User: The target is the plasmid maintenance system killer protein from bacteria, and the binder is a nanobody. Both chains are numbered sequentially.

Target sequence: MDVTFRTRRLQRNFEKSERAIRQWGKDVARKYITRVTQLHAVPDFQTAGKIRAMKLHRLKGDKQGRWSIHLTGRWRLIVTEGSSEEHVVIEEVSNHYDQ

Starting binder sequence, the first reference: QVQLQESGGGLEQPGGSLRLSCATSGVISNIVELGWYRQAPGKQRELVATFIGYSLKDYADFVEGRFTISRDNAKNTVYLQMNGLRPEDTAVYYCHAEAFNRPLGGFADYWGQGTQVTVSS

This is the structural model for those sequences.
Amino acid sequence: MDVTFRTRRLQRNFEKSERAIRQWGKDVARKYITRVTQLHAVPDFQTAGKIRAMKLHRLKGDKQGRWSIHLTGRWRLIVTEGSSEEHVVIEEVSNHYDQ
Amino acid sequence: QVQLQESGGGLEQPGGSLRLSCATSGVISNIVELGWYRQAPGKQRELVATFIGYSLKDYADFVEGRFTISRDNAKNTVYLQMNGLRPEDTAVYYCHAEAFNRPLGGFADYWGQGTQVTVSS
């Protein structure tokens, strides 16, 4: 897919693993980079929805059309559909969605 | 199709060095992991070092800074520089890729044939 980042920090954390490790620790950073790389590799949201390890689903009650992707433990990667079903926007990495 | 070919194995003395190479061929535009595993006789295949995406290098704890993974994207080649070799590093070393397989609609693992590394005691 086409992958874009909401913030420059999210992009740099993907491009430079040491930055991601400093912010989220090794395990979350590994999964973040894995998930973003997988999103680059799949053609669209429909195909991403078939990848069981992602557990891709819409956040319930969300008005912004946000989707959750599993990272590890309580950590989630939050994304939105960009300009098309072939475009994903990386929005947030958070552990708040389990609480 | 993805094909992986290892080279650079051989016999070495303790404390010596080897450089393994893995040439990748075929359509490999969708690789998410590319790296090295090893298998000693009677043991399970274990991670040595891998790239996750472009930026993350993941090393097994037993590497202890002795090995360095690198890649040359222009040559579609990944390398393992092995320094400070020990007898316990004796194994078959396999190149590994995880890539999206369009016919399957999912990710698949691809393995090379392996290259023998032997470190004398």
């Amino acid at each position: 897919m086409d992958v874009t980042f909401r913030t420059r920090r999210l992009q740099r954390n993907f491009e430079k693993s040491e930055r991601a490790i400093r912010q989220w620790g090794k395990d979350v950073a590994r999964k973040y980079i894995t998930r973003v790389t997988q999103l680059h590799a799949v053609p669209d949201f429909q195909t991403a929805g078939k990848i069981r390890a992602m557990k891709l689903h819409r956040l319930k009650g969300d008005k912004q059309g946000r989707w959750s992707i599993h990272l590890t433990g309580r950590w989630r990667l939050i994304v939105t559909e960009g300009s098309s079903e072939e475009h994903v926007v990386i929005e947030e990495v958070s552990n708040h969605y389990d609480q | 199709q993805v094909q992986l070919q290892e080279s650079g194995g051989g016999l070495e003395q303790p404390g010596g060095s080897l450089r393994l190479s893995c040439a990748t061929s075929g359509v490999i535009s969708n690789i998410v992991e590319l790296g090295w595993y090893r298998q000693a006789p009677g043991k399970q295949r274990e991670l040595v070092a891998t790239f996750i995406g472009y930026s993350l290098k993941d090393y097994a704890d037993f590497v202890e800074g002795r090995f360095t993974i690198s890649r040359d994207n222009a040559k579609n080649t990944v390398y393992l520089q092995m320094n400070g070799l020990r007898p316990e590093d004796t194994a078959v070393y396999y190149c590994h890729a995880e890539a999206f397989n369009r016919p399957l609609g999912g990710f698949a693992d691809y393995w090379g044939q392996g290259t023998q590394v032997t470190v004398s005691s």

All structures and outcomes discussed here come from computer prediction, and none has been tested by experiment.

What happens with Glu98→Gly + Phe107→Val, both in the binder's CDR3?

Expert: In the reference, Glu98 only grazes the target's Gln38, while Phe107 lies against target residues Gln38, Ala41, Val42 and Ile51. The mutant underperforms in silico by a wide margin, so the reference stays. The model no longer places the binder confidently, leaving no new contacts to read. A likely factor is that Val covers less greasy surface than Phe, though the two edits can't be separated.

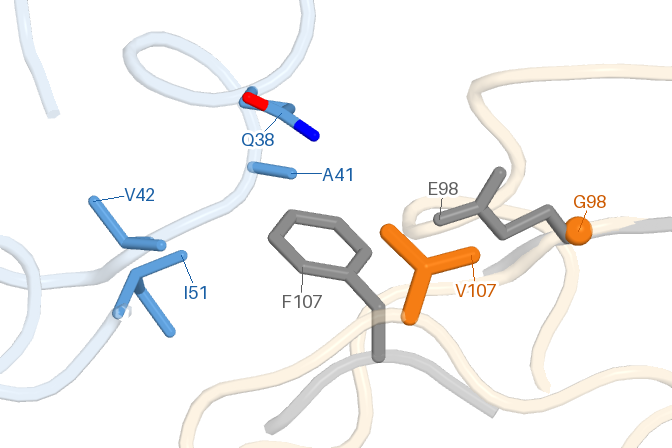
Glu98→Gly and Phe107→Val near target residues Gln38, Ala41, Val42 and Ile51, with the old side chains gray, the new ones orange and the target blue. Each close-up shows one of several predicted models, with close polar atoms joined by dashes; the description keeps to bonds found in a majority of the models.

User: Next, CDR2: Ser55→Lys + Leu56→Val. What do those positions do?

Expert: The Ser55 side chain hydrogen-bonds to the backbone of the target's Phe14, its own backbone hydrogen-bonds to Ser17, and it also rests on Glu15. Leu56 covers Ser17, Arg30 and Ile33. By the model, this mutant is far less likely to bind, and the reference is unchanged. Its pose is too uncertain to show what replaces those contacts. Perhaps Val is too small to do Leu's job, but Lys55 may matter as much.

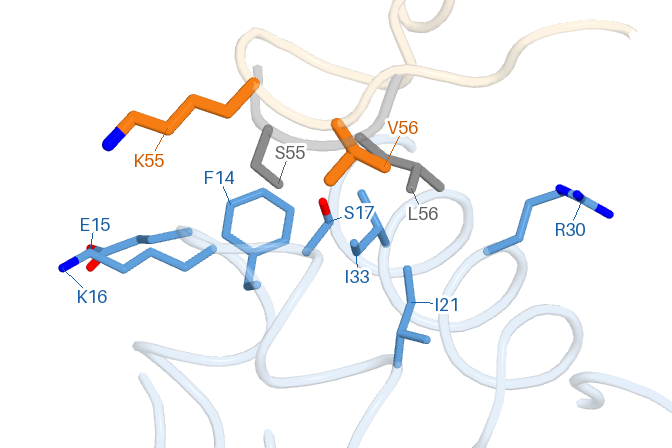
Ser55→Lys and Leu56→Val, laid onto the reference pose near target residues Phe14, Glu15, Ser17, Arg30 and Ile33.

User: And Leu56→Arg + Phe107→Trp, one edit in CDR2 and one in CDR3?

Expert: These replace the same Leu56, over Ser17, Arg30 and Ile33, and the same Phe107, over Gln38, Ala41, Val42 and Ile51. The calculation strongly disfavors the pair, and neither edit is kept. Again the binder has no reliable placement. Arg56 would bring positive charge close to the target's Arg30, which probably hurts; the effect of Trp107 can't be isolated.

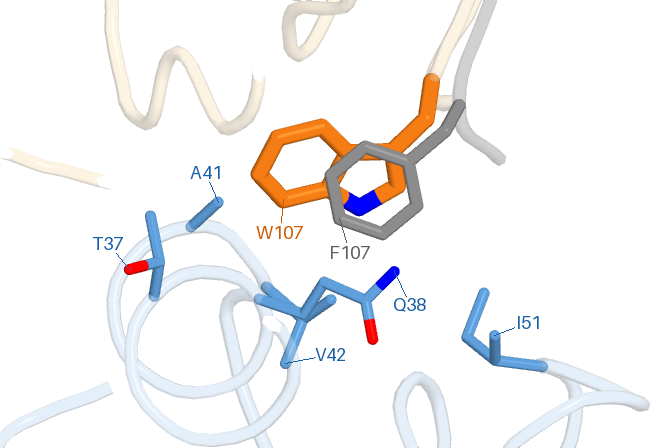
Phe107→Trp, laid onto the reference pose near target residues Thr37, Gln38, Ala41, Val42 and Ile51.

User: What about Ile52→Arg in CDR2 + Glu98→Pro in CDR3?

Expert: Ile52 sits against the target's Arg30 and Thr34, and Glu98 lightly meets Gln38. The mutant underperforms in silico, plainly though not drastically, and the reference holds. No trustworthy pose emerges. Here too, a new Arg would face the target's Arg30, and like charges repel.

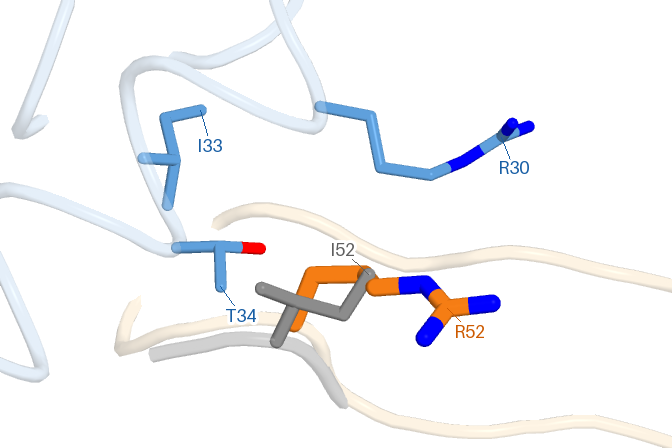
Ile52→Arg, laid onto the reference pose near target residues Arg30, Ile33 and Thr34.

User: Now Leu56→Phe in CDR2 + Gly105→Glu in CDR3?

Expert: Leu56 covers Ser17, Arg30 and Ile33 on the target; Gly105 makes only slight contact with Thr47 and Ile51. The mutant outperforms the reference in silico by a wide margin, and both edits are carried forward. Phe56 keeps Leu's contacts and adds Ile21, Lys26 and Ala29. Glu105 forms a salt bridge with Lys50, and the binder's unchanged Asp58, already paired with Arg30, gains one with Lys26. A broader aromatic surface and a well-matched charge both plausibly help, in unknown proportions.

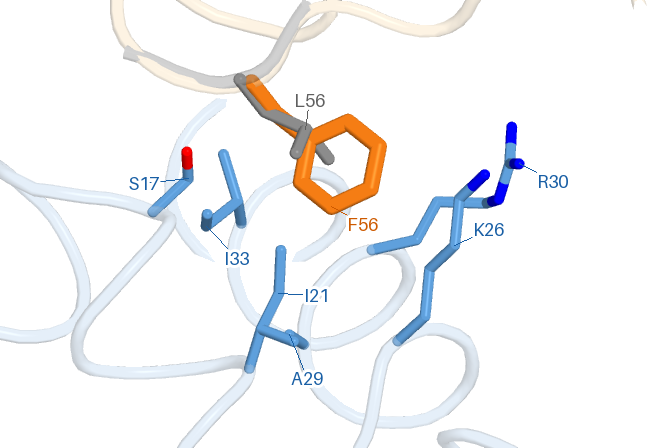
Leu56→Phe beside target residues Ser17, Ile21, Lys26, Ala29, Arg30 and Ile33.

User: From that new reference, what does Ile52→Gly + Phe56→Val do?

Expert: Ile52 now touches Ile33 as well as Arg30 and Thr34, and Phe56 spans Ser17, Ile21, Lys26, Ala29, Arg30 and Ile33. By the model, the mutant is much less likely to bind; the reference stays. The predicted placement loses its confidence. Both edits strip away nonpolar surface, which is the probable cause.

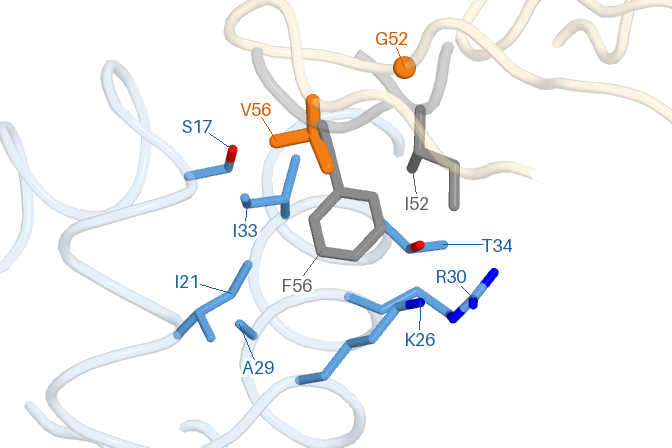
Ile52→Gly and Phe56→Val, laid onto the reference pose near target residues Ser17, Ile21, Lys26, Ala29, Arg30, Ile33 and Thr34.

User: Would Ile52→Glu + Phe56→Tyr behave differently, given that Arg30 is close by?

Expert: The same contacts are at stake: Ile52 on Arg30, Ile33 and Thr34, and Phe56 across its wider patch. The calculation strongly disfavors this mutant, and nothing carries over. With no dependable pose, the contacts can't explain why. Glu's charge should suit Arg30, so charge alone doesn't account for the result; losing the nonpolar side chain at 52 may.

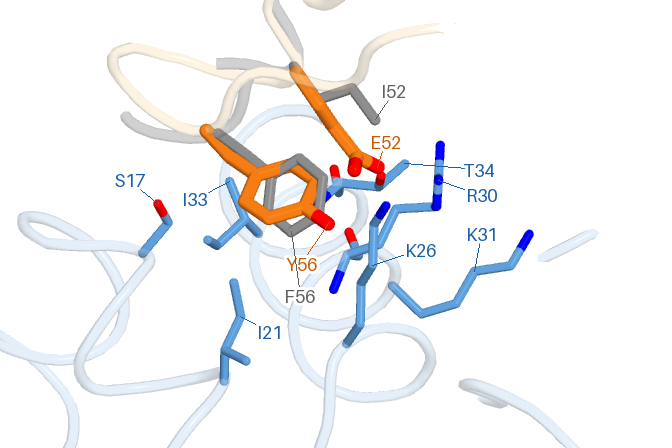
Ile52→Glu and Phe56→Tyr, laid onto the reference pose near target residues Ser17, Ile21, Lys26, Arg30, Ile33 and Thr34.

User: Then a gentler pair: Ile52→Leu + Phe100→Tyr, the second in CDR3?

Expert: Ile52 contacts Arg30, Ile33 and Thr34, while Phe100 sits on Ala41, Val42, Pro43 and Thr47. Despite the modest chemistry, the mutant underperforms in silico by a large margin and is dropped. Tyr100 retains all of Phe100's contacts, but Leu52 keeps only Arg30, and Asp58 loses its salt bridge with Lys26. The shape of the side chain at 52 may matter, not just its greasiness.

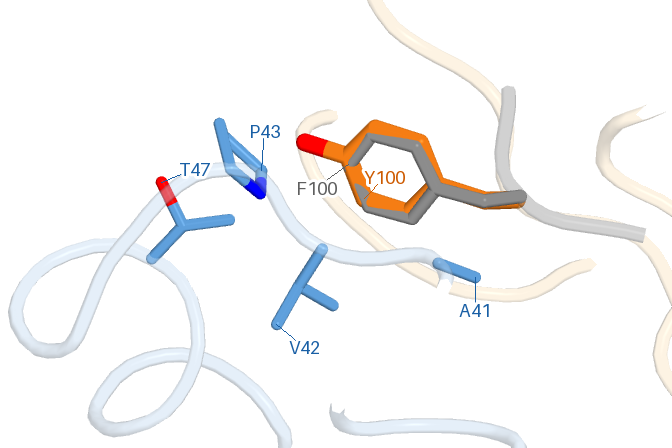
Phe100→Tyr beside target residues Ala41, Val42, Pro43 and Thr47.

User: How about Asn30→Arg in CDR1 + Phe100→Gln in CDR3?

Expert: Asn30 just brushes the target's Ala41, and Phe100 covers Ala41, Val42, Pro43 and Thr47. The mutant is far less likely to bind, by the model, so the reference remains. The binder's position becomes uncertain. Polar Gln is probably a poor substitute for an aromatic ring over this largely nonpolar patch, though Arg30 of the binder could contribute.

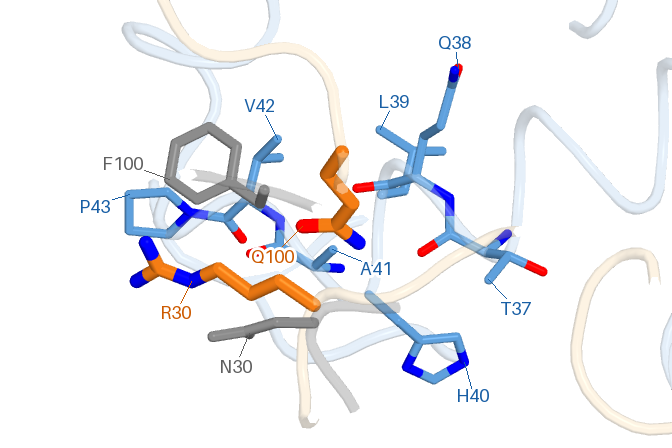
Asn30→Arg and Phe100→Gln, laid onto the reference pose near target residues Gln38, Ala41, Val42 and Pro43.

User: And Ser55→Leu + Asp58→Gln, both in CDR2?

Expert: Ser55 bonds to Phe14 and Ser17 and rests on Glu15; Asp58 makes salt bridges with the target's Lys26 and Arg30. This pair is heavily disfavored by the calculation, and neither edit is kept. Leu55 merely grazes Glu15, Gln58 still touches Arg30 but has no charge to pair with it, and Phe56 loses Lys26 and Ala29. The lost hydrogen bonds and salt bridges likely both count.

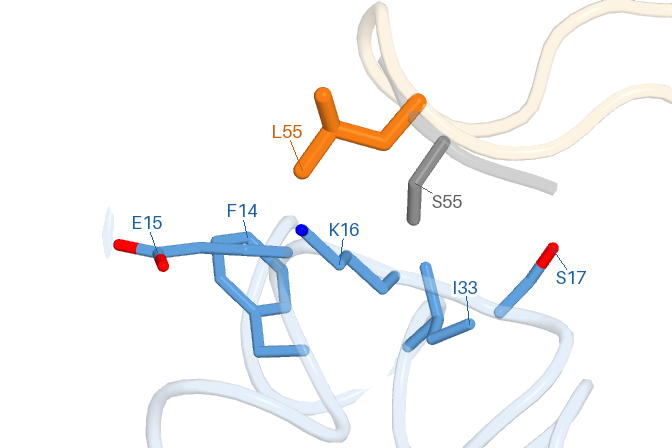
Ser55→Leu beside target residues Phe14, Glu15, Lys16, Ser17 and Ile33.

User: Next is Ile52→Arg again, this time with Glu105→Thr in CDR3?

Expert: Ile52 sits on Arg30, Ile33 and Thr34, and Glu105 holds its salt bridge with Lys50. The mutant underperforms in silico by a wide margin; the reference is unchanged. No pose can be trusted. One edit puts positive charge near Arg30 and the other removes the negative partner of Lys50, so electrostatics probably suffer twice.

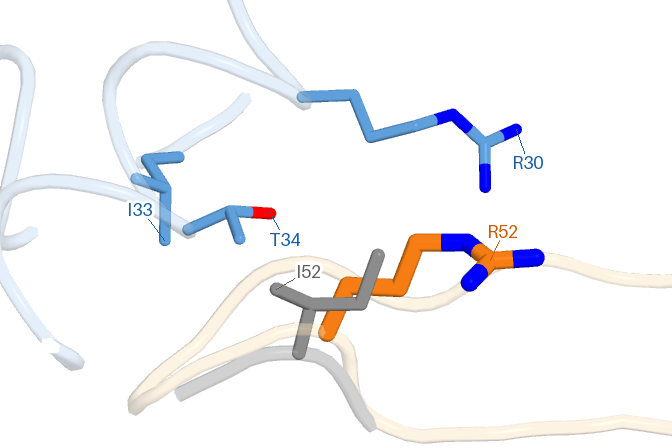
Ile52→Arg, laid onto the reference pose near target residues Arg30, Ile33 and Thr34.

User: Could Ile52→Phe + Phe56→Ala move the aromatic ring within CDR2?

Expert: Ile52 contacts Arg30, Ile33 and Thr34, whereas Phe56 covers the wider stretch from Ser17 to Ile33. By the model, the mutant is much less likely to bind, and it is set aside. It has no confident placement. Ala is too small to cover what Phe56 covers, and a ring at 52 evidently doesn't make up for that.

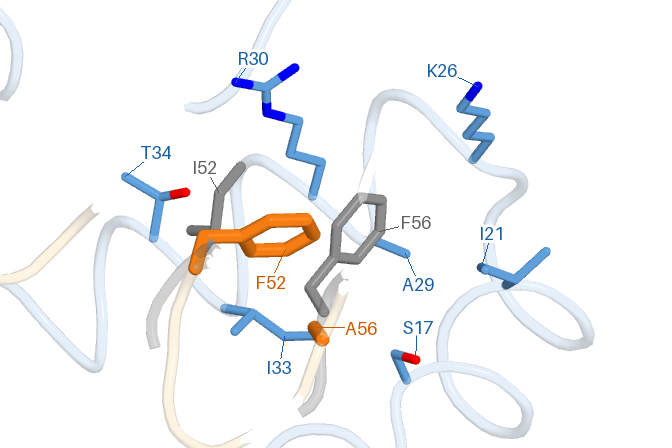
Ile52→Phe and Phe56→Ala near target residues Ser17, Ile21, Lys26, Ala29, Arg30, Ile33 and Thr34.

User: What if the ring gets larger: Ser55→Asn + Phe56→Trp?

Expert: Ser55 has its hydrogen bonds with Phe14 and Ser17 and its contact with Glu15; Phe56 has its broad patch. The calculation disfavors this mutant, by a clear but not extreme margin, and the reference stands. Trp56 reaches everything Phe56 did. Asn55, however, now hydrogen-bonds to the backbone of Glu15 instead, and Asp58 loses Lys26. Those polar losses may explain the result better than the ring does.

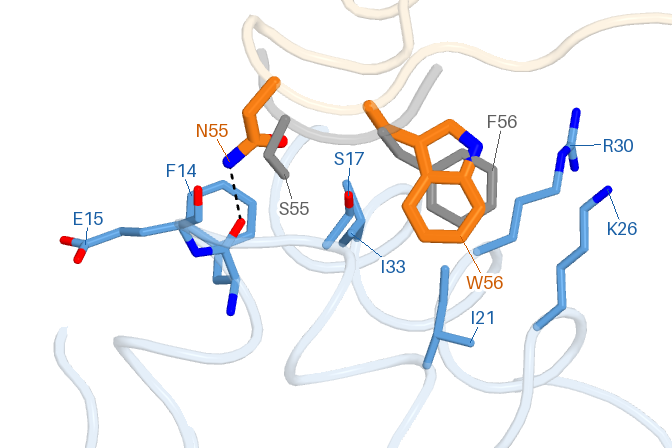
Ser55→Asn and Phe56→Trp beside target residues Phe14, Glu15, Ser17, Ile21, Lys26, Arg30 and Ile33.

User: Ser29→Gly in CDR1 + Gly53→Ala in CDR2 looks small. Is it?

Expert: Ser29 has no steady target contact, and Gly53 only skims Thr37. Yet the mutant underperforms in silico by a large margin, and both edits are dropped. Gly29 lightly meets Ala41 and Ala53 settles against Thr37, but Ile52 loses Ile33 and Ser55 loses its hydrogen bond to Phe14. Even a small side chain at 53 may disturb its neighbors, though Gly29 could also be responsible.

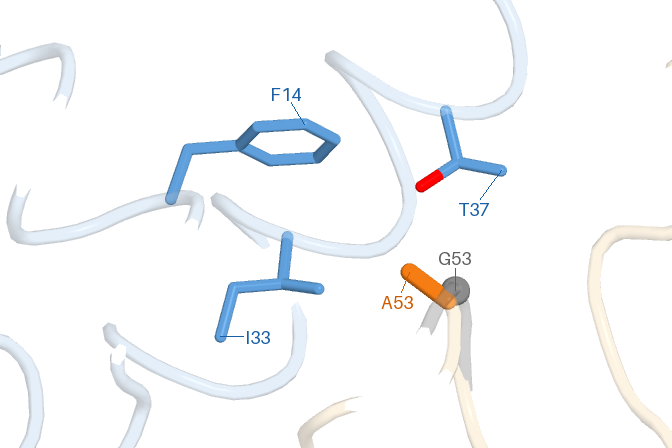
Gly53→Ala beside target residues Phe14, Ile33 and Thr37.

User: And Ile31→Leu in CDR1 + Asp58→Ser in CDR2?

Expert: Ile31 touches Thr37 lightly; Asp58 bridges Lys26 and Arg30. The mutant is far less likely to bind, by the model, leaving the reference in place. Leu31 touches Thr37 much as before. Ser58 manages a hydrogen bond to Arg30 but carries no charge, Ser55 loses its hydrogen bonds to Phe14 and Ser17, and Phe56 loses Lys26. Losing the negative charge at 58 is the likeliest problem.

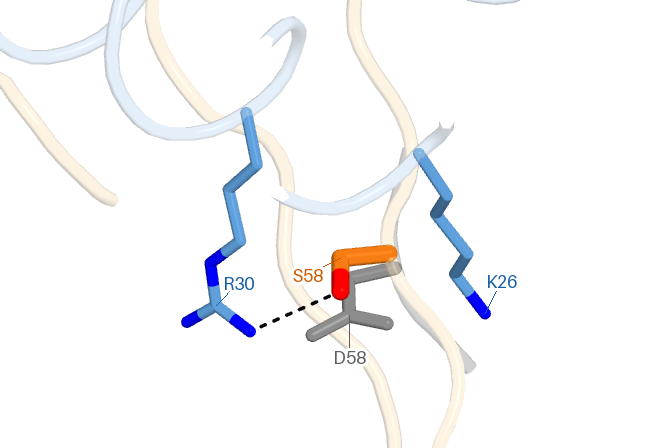
Asp58→Ser beside target residues Lys26 and Arg30.

User: Does keeping that charge matter, as in Asp58→Glu + Glu98→Gln?

Expert: Asp58 has the same salt bridges with Lys26 and Arg30, while Glu98 has no steady contact in this reference. The mutant outperforms the reference in silico, and both edits are carried forward. Glu58 is seen resting on Arg30 without the earlier salt bridges, and Gln98 lightly touches Gln38. The contacts therefore don't explain the gain, although Glu does preserve the negative charge.

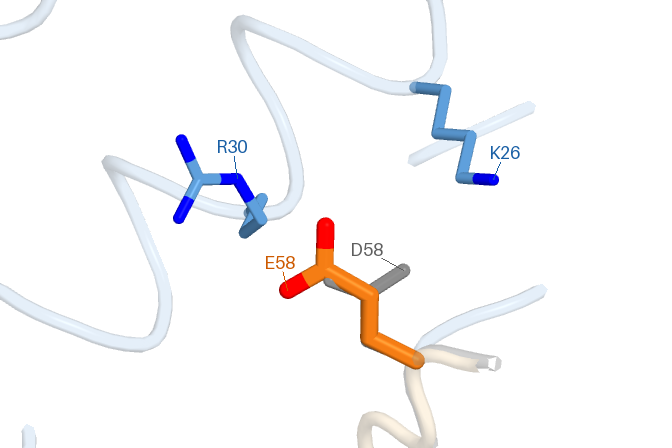
Asp58→Glu beside target residues Lys26 and Arg30.

User: From there, what about Asn30→Ser in CDR1 + Gln98→Asn in CDR3?

Expert: Asn30 brushes Ala41, and Gln98 brushes Gln38. The calculation favors this mutant, and it becomes the reference with both edits. Ser30 still only brushes Ala41, and Asn98 has no steady contact. Elsewhere, Ser55 regains its contact with Glu15, and Glu105 now lies against Lys50. The gain may come through those neighbors, but how the edits produce it isn't clear.

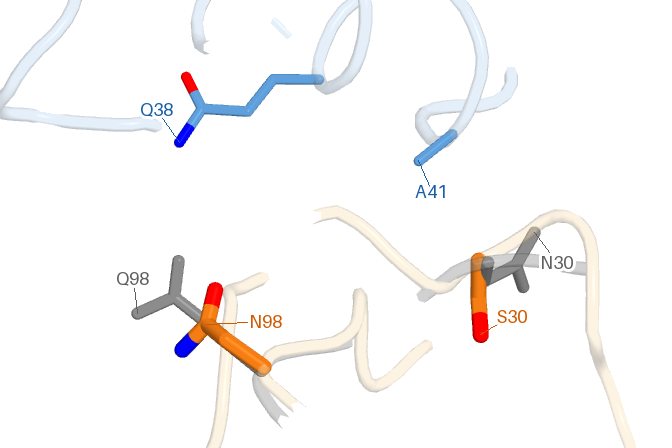
Asn30→Ser and Gln98→Asn near target residues Gln38 and Ala41.

User: And Gly106→Arg + Phe107→Leu, both in CDR3?

Expert: Gly106 slightly touches Ile51, and Phe107 covers Gln38, Ala41, Val42 and Ile51. The mutant performs on a par with the reference in silico, so the reference is retained without these edits. Arg106 finds no steady contact, Leu107 keeps only Gln38 and Ile51, and Phe100 loses Pro43. Leu is still nonpolar, which may be why the lost contacts cost so little.

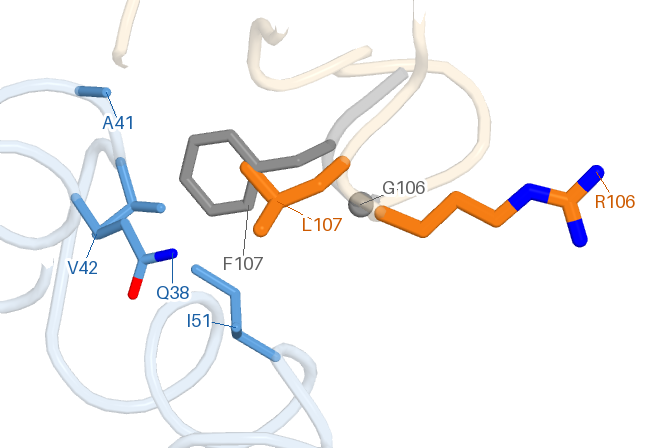
Gly106→Arg and Phe107→Leu beside target residues Gln38, Ala41, Val42 and Ile51.

User: Which design ends up best, and what does this target want from a binder?

Expert: The best is the reference carrying Asn30→Ser, Leu56→Phe, Asp58→Glu, Glu98→Asn and Gly105→Glu. In silico it outperforms the starting design by a wide margin.

Final binder sequence: QVQLQESGGGLEQPGGSLRLSCATSGVISSIVELGWYRQAPGKQRELVATFIGYSFKEYADFVEGRFTISRDNAKNTVYLQMNGLRPEDTAVYYCHANAFNRPLEGFADYWGQGTQVTVSS

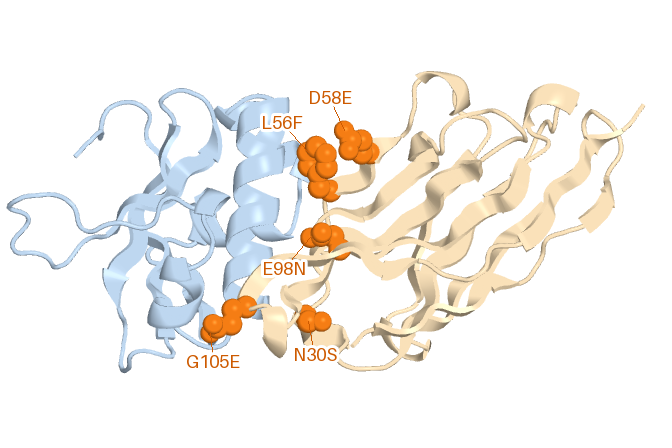
The whole final complex, with the target pale blue, the binder pale orange and the side chains that differ from the start shown as orange spheres.

The predictions favor a greasy surface framed by negative charge. In CDR2, position 56 wants a large aromatic: Phe covers the patch from Ser17 to Ile33, and every mutant that replaces it does worse, though always alongside another edit. Position 52 wants Ile. Arg, Glu, Gly, Leu and Phe all appear in losing pairs there, and Arg fails with two different partners. Ser55 is best left alone, since it hydrogen-bonds to Phe14 and Ser17.

Charge needs matching. Position 58 favors an acid: Glu pairs with Arg30 in the final model, while the mutants with uncharged Gln or Ser fare badly. Glu105 suits Lys50. New positive charge near Arg30 is best avoided.

In CDR3, Phe100 and Phe107 cover the nonpolar area around Ala41 and Val42. Gln at 100 looks unsuitable; Tyr keeps the contacts, but its own effect is unresolved. At 107, Leu appears tolerable, while Val and Trp occur only in failed pairs. In CDR1, Val32 rests on Thr37 and Gln38 and is never varied, so its importance remains untested.